Interviewer: The target is ribosomal-protein-alanine N-acetyltransferase from Thermoplasmata.

Its sequence is: MVELRKLKRFEFVDFLKILHKIFPERANPSLFLNLYEIFPDGFVVAVDGEKIVGFAVGVISQEEKGRILLIGVDENYRNKGIGSKLLKMILLVLSLRGVREVELEVRASNVHAIRFYEKMGFRKKDRIRDYYEDGEDAYIMAKYL

The starting minibinder is: DEEFERRLRFAERLLEKLEREYERHVEEHRRRGGSGEDKLREMRRKLDRARRLLEELRRRRRRRGDDERRERDMRRLPAIISTIIILALMM

Designer: All the structures and binding outcomes we discuss are computed predictions, not measurements.

Interviewer: The first step makes the substitutions E28R/S35G in the binder. What happens?

Designer: Binder Glu28, in helix 1, has no lasting contact, and loop residue Ser35 just grazes target Asp130. The pair is predicted to be tolerated, with no real change. Neither new residue engages the target, so the starting design remains the template, the design each step builds on.

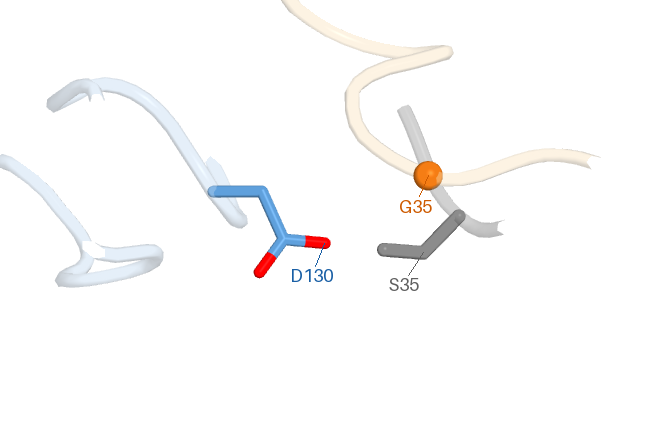
S35G beside target Asp130, with the old side chain in gray, the new residue in orange and the target in blue. The close-ups each come from a single predicted structure, whose polar contacts are dashed; the text goes by what most predictions agree on, which may be fewer bonds.

Interviewer: What about F10Y/L89Y?

Designer: Binder Phe10, in helix 1, rests on target Asn34, and Leu89, in helix 3, on target Leu31 and Phe32. This is predicted to be severely damaging, leaving no reliable pose. Tyrosine may be too bulky and polar for that hydrophobic patch, though either substitution could be responsible.

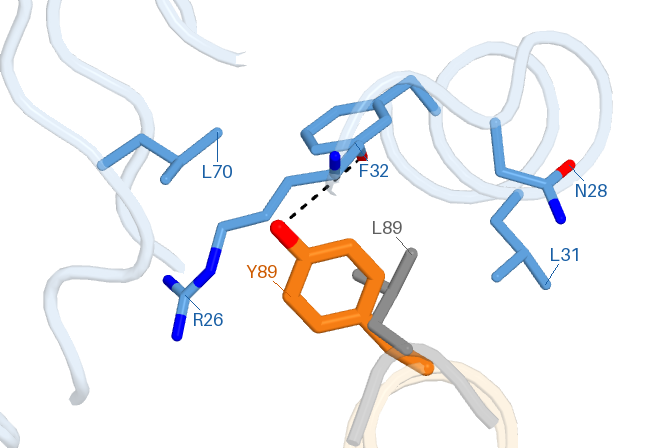
L89Y among target Arg26, Asn28, Leu31, Phe32 and Leu70.

Interviewer: And R7M/E42A/A79V?

Designer: Binder Arg7 brushes target Glu37 and Ile38. Glu42, in helix 2, meets target Ile128, and Ala79, in helix 3, meets target Ser61. The set is predicted to diminish binding. Met7 settles against target Ile38 and Val79 adds target Gln62, but Ala42 loses its contact. Binder Ile85 and Leu89 also let go of target Asn34 and Phe32, so the losses may outweigh the gains.

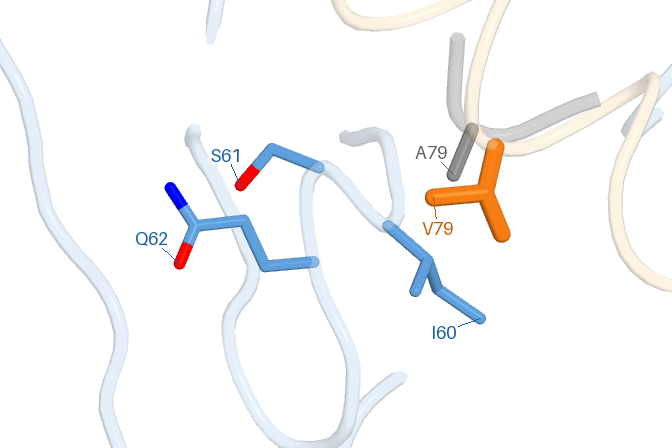
A79V beside target Ile60, Ser61 and Gln62.

Interviewer: How does A79H/I85H fare?

Designer: Binder Ala79 touches target Ser61, while Ile85, further along helix 3, lies against target Leu31, Asn34 and Leu35. The histidines are predicted to diminish binding sharply, and no dependable complex forms. A polar ring facing two leucines is a plausible cause.

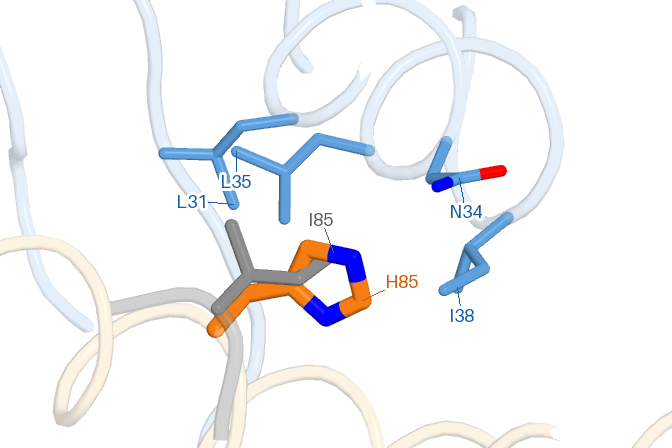
I85H with target Leu31, Asn34, Leu35 and Ile38.

Interviewer: What comes of A88F/L89E?

Designer: Both binder residues contact target Leu31, and Leu89 also reaches target Phe32. The step is predicted to be very damaging, with the binder's placement uncertain. Glutamate would bring charge onto a nonpolar surface, and phenylalanine may crowd the space alanine occupies.

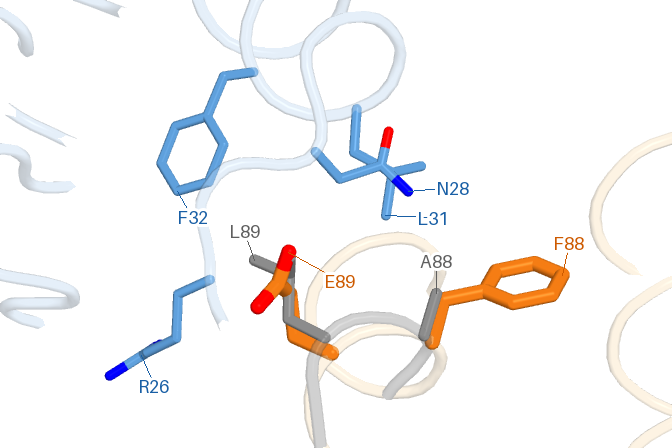
A88F/L89E near target Arg26, Asn28, Leu31 and Phe32.

Interviewer: And A88P/M90P?

Designer: Binder Ala88 sits on target Leu31, and Met90 on target Tyr131. These substitutions are predicted to diminish binding greatly, and no credible pose emerges. Proline lacks the backbone hydrogen-bond donor a helix uses, so the end of helix 3 may distort.

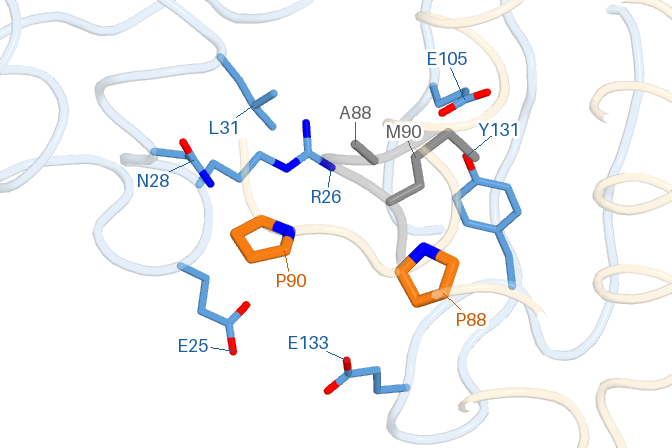
A88P/M90P laid onto the template's pose, near target Arg26, Leu31 and Tyr131.

Interviewer: What does E42K/A79S/I85M do?

Designer: Binder Glu42 touches target Ile128, Ala79 target Ser61, and Ile85 target Leu31, Asn34 and Leu35. Together the changes are predicted to be highly damaging. Without a trustworthy pose, the cause is unclear. Methionine stays hydrophobic, but may fit less snugly than branched isoleucine.

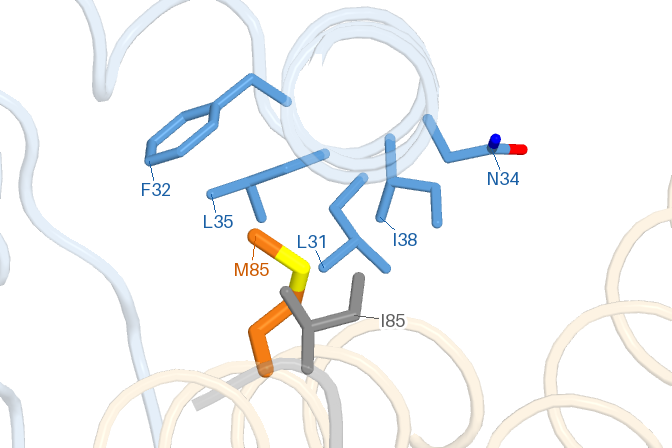
I85M among target Leu31, Phe32, Asn34, Leu35 and Ile38.

Interviewer: How about I81Y/A88E?

Designer: In binder helix 3, Ile81 leans on target Ile38 and Ala88 on target Leu31. The pair is predicted to be damaging. Tyr81 spreads across target Leu31, Asn34, Leu35 and Ile38, while Glu88 only skims the surface. The binder shifts, and its Arg7 gains a salt bridge to target Glu37. However, Ile85 loses target Asn34 and Leu35, and Lys39 loses its hydrogen bond to target Tyr131. The tyrosine seems to gain contacts at its neighbour's expense.

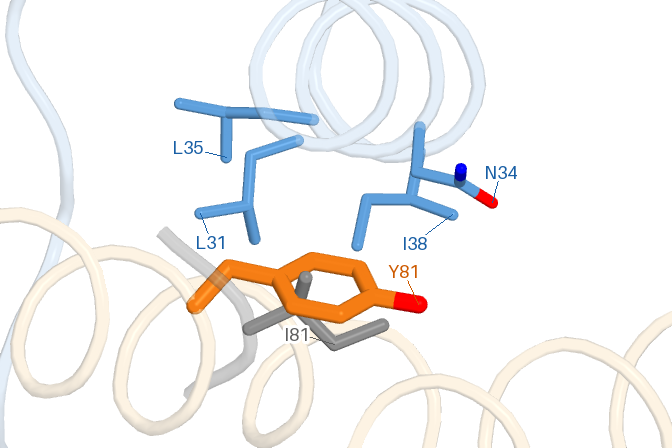
I81Y with target Leu31, Asn34, Leu35 and Ile38, the old binder laid onto the new pose.

Interviewer: What happens with A79Y/I86V/L89I?

Designer: Still in the starting binder, Ala79 meets target Ser61, Ile86 target Arg67 and Leu69, and Leu89 target Leu31 and Phe32. The combination is predicted to boost binding and becomes the template. Tyr79 lies along the target from Ile60 to Glu63. Val86 and Ile89 keep the old partners and add target Val59 and Arg26, respectively. Binder Met90 also reaches that arginine, though Ser82 loses target Val59. Helix 3 probably fits more closely, but no single substitution can take the credit.

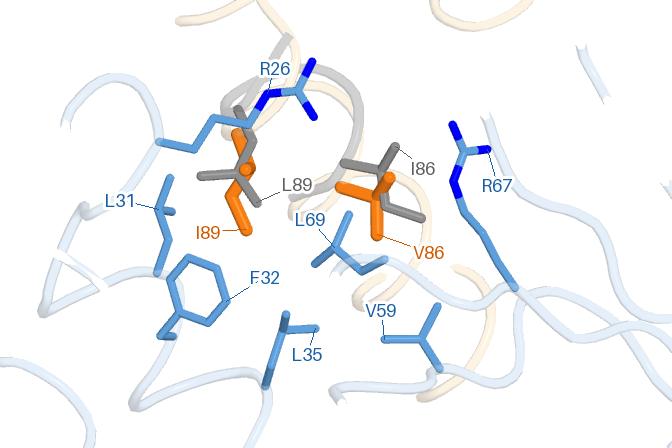
I86V/L89I with target Arg26, Leu31, Phe32, Val59, Arg67 and Leu69.

Interviewer: From that template, what about E42Y/I89W/M90F?

Designer: Binder Glu42 now only grazes target Ile128. Ile89 contacts target Arg26, Leu31 and Phe32, and Met90 target Arg26 and Leu69. The step is predicted to diminish binding steeply, despite new contacts. Tyr42 hydrogen-bonds to target Arg67, Trp89 bonds to the backbone of target Arg26, and Phe90 reaches target Glu105 and Tyr131. Yet binder positions 14, 88 and 89 all lose target Leu31, suggesting that the large rings disrupt the existing fit.

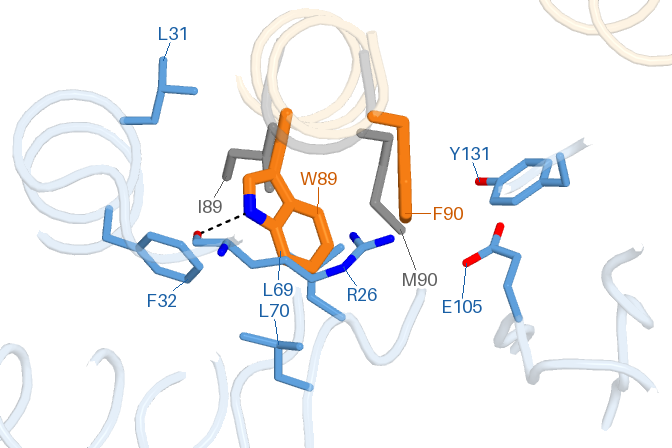
I89W/M90F among target Arg26, Leu31, Phe32, Leu69, Glu105 and Tyr131.

Interviewer: And F10Y/K39E/I85V?

Designer: Binder Phe10 touches target Asn34, and Ile85 target Leu31, Asn34 and Leu35. Lys39, in helix 2, lies against target Tyr131 and hydrogen-bonds to its backbone. Replacing them is predicted to be severely damaging, with no settled pose. Glutamate cannot donate that bond, and valine may underfill the space by the leucines.

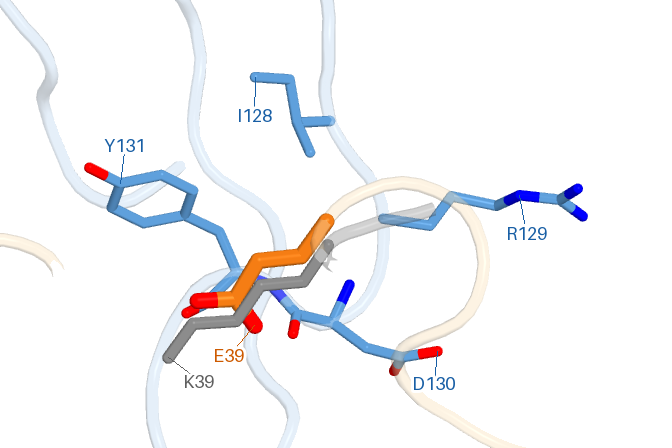
K39E beside target Ile128, Arg129, Asp130 and Tyr131.

Interviewer: Where does R49W/Y79R/I89R lead?

Designer: Binder Arg49, in helix 2, brushes target Gln62. Tyr79 covers target Ile60 through Glu63, and Ile89 target Arg26, Leu31 and Phe32. This set is predicted to diminish binding drastically, and the binder cannot be placed reliably. One suspect is Arg89, which would put positive charge beside hydrophobic residues and a target arginine.

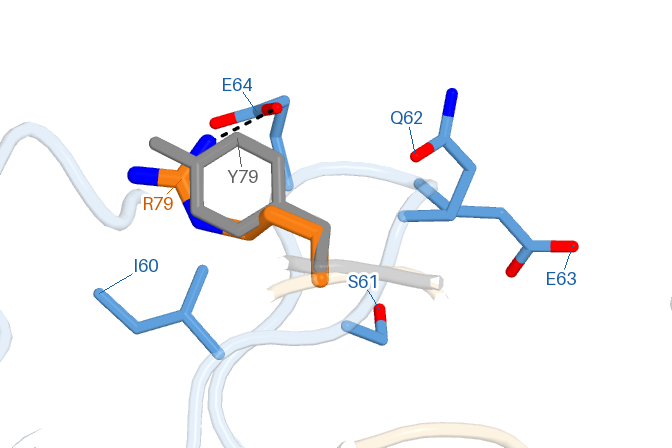
Y79R alongside target Ile60 through Glu64.

Interviewer: What of F10L/Y79F/I85Y?

Designer: Binder Phe10 and Ile85 meet the target helix around Asn34, while Tyr79 follows target Ile60 through Glu63. The step is predicted to be very damaging and yields no convincing complex. Tyrosine may be too large at binder position 85, but its effect cannot be separated from losing the Phe10 ring or the Tyr79 hydroxyl.

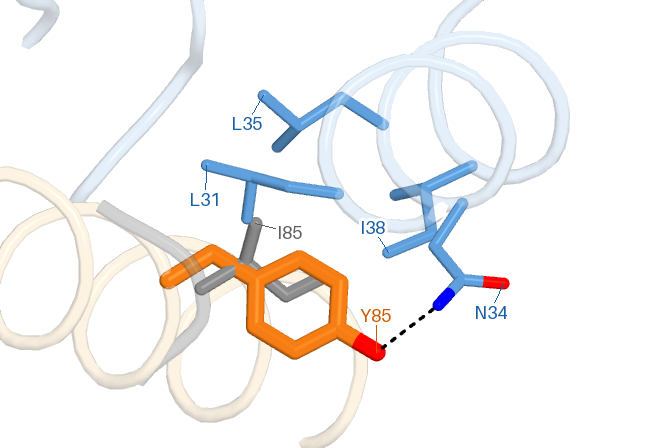
I85Y facing target Leu31, Asn34, Leu35 and Ile38.

Interviewer: How does G36S/S82K/V86L turn out?

Designer: The backbone of binder loop residue Gly36 hydrogen-bonds to target Asp130. Ser82 lightly touches target Leu35, Ile38 and Ile60, and Val86 sits against target Val59, Arg67 and Leu69. The substitutions are predicted to diminish binding greatly, leaving the pose unresolved. A long, charged lysine probably suits the serine's hydrophobic surroundings poorly, and the other changes may contribute.

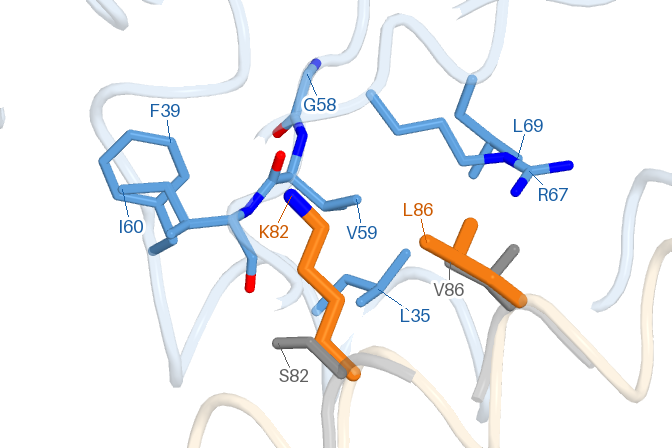
S82K/V86L laid onto the template's pose, near target Leu35, Val59, Ile60, Arg67 and Leu69.

Interviewer: And F10L/L14F/I89V?

Designer: In binder helix 1, Phe10 touches target Asn34 and Leu14 target Leu31. Binder Ile89 shares that leucine and also meets target Arg26 and Phe32. The trio is predicted to be highly damaging, with no reliable pose to explain why. All three remain hydrophobic, which suggests that size and shape matter too.

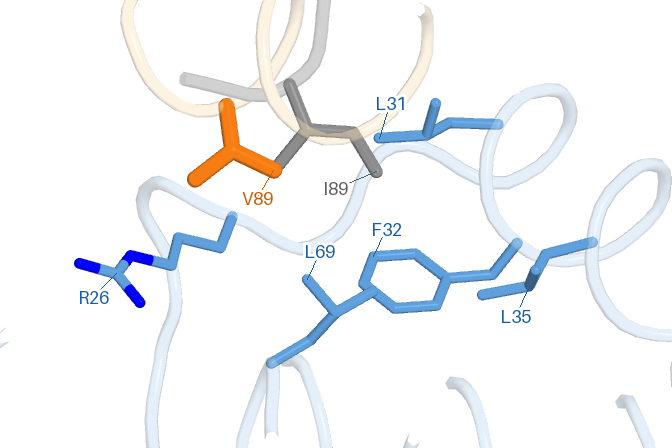
I89V among target Arg26, Leu31, Phe32, Leu35 and Leu69.

Interviewer: What about S35G/P78F?

Designer: Binder Ser35 grazes target Asp130, and Pro78, in helix 3, grazes target Ile38. This pair is predicted to be strongly advantageous and becomes the template. Phe78 rests against target Ile38, and Gly35 forms a backbone-to-backbone hydrogen bond with target Glu133. The pose shifts, moving binder Phe10 onto target Glu37 and Leu14 onto target Asn34 and Ile38. Since S35G brings no gain alongside E28R, Phe78 may drive the improvement by covering a hydrophobic residue, with glycine letting the loop adapt. Neither substitution appears alone, so that remains an inference.

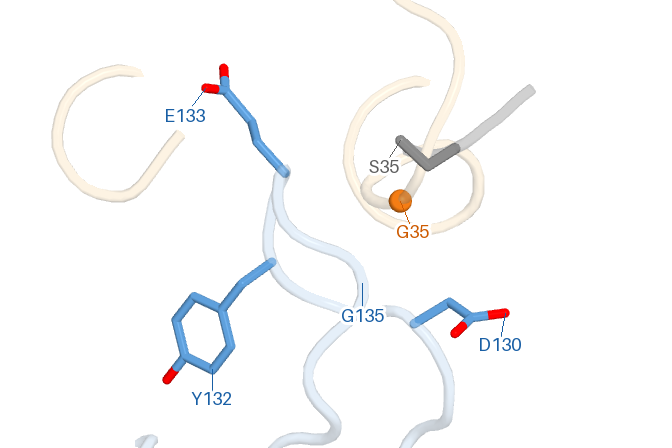
S35G near target Asp130, Tyr132, Glu133 and Gly135, the old binder laid onto the new pose.

Interviewer: Which design is best overall?

Designer: That one, carrying S35G/P78F/A79Y/I86V/L89I, is predicted to bind far better than the start.

Its sequence is: DEEFERRLRFAERLLEKLEREYERHVEEHRRRGGGGEDKLREMRRKLDRARRLLEELRRRRRRRGDDERRERDMRRLFYIISTIIVLAIMM

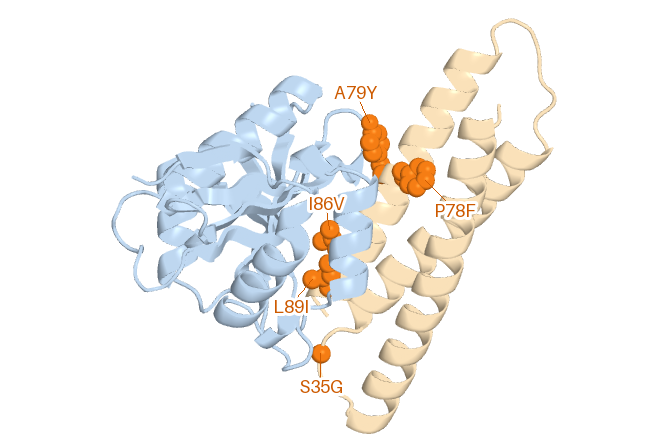
The final complex, with the target pale blue, the binder pale orange and side chains that differ from the start as orange spheres.

Interviewer: So what does this target want from a binder?

Designer: The predictions favor a closely fitted, largely hydrophobic helix 3. Aromatic Phe78 and Tyr79 cover target Ile38 and the stretch from Ile60 to Glu63. Small Ser82 and compact Val86 sit against target Val59. Branched Ile85 and Ile89 cover target Leu31, Phe32 and Leu35, with Met90 beside target Arg26 and Leu69.

Around that core, they favor keeping binder Phe10 and Leu14 against the target helix and Lys39 on target Tyr131. Binder Gly35 and Gly36 make backbone hydrogen bonds with target Glu133 and Asp130, while Arg32 and Arg75 form salt bridges with target Glu133 and Glu63.

They disfavor replacing binder Ile85, putting charge at 82, 88 or 89, large rings at 89, or prolines at the end of helix 3. Those warnings come from combined substitutions, so each is a pattern across designs that leaves individual effects uncertain.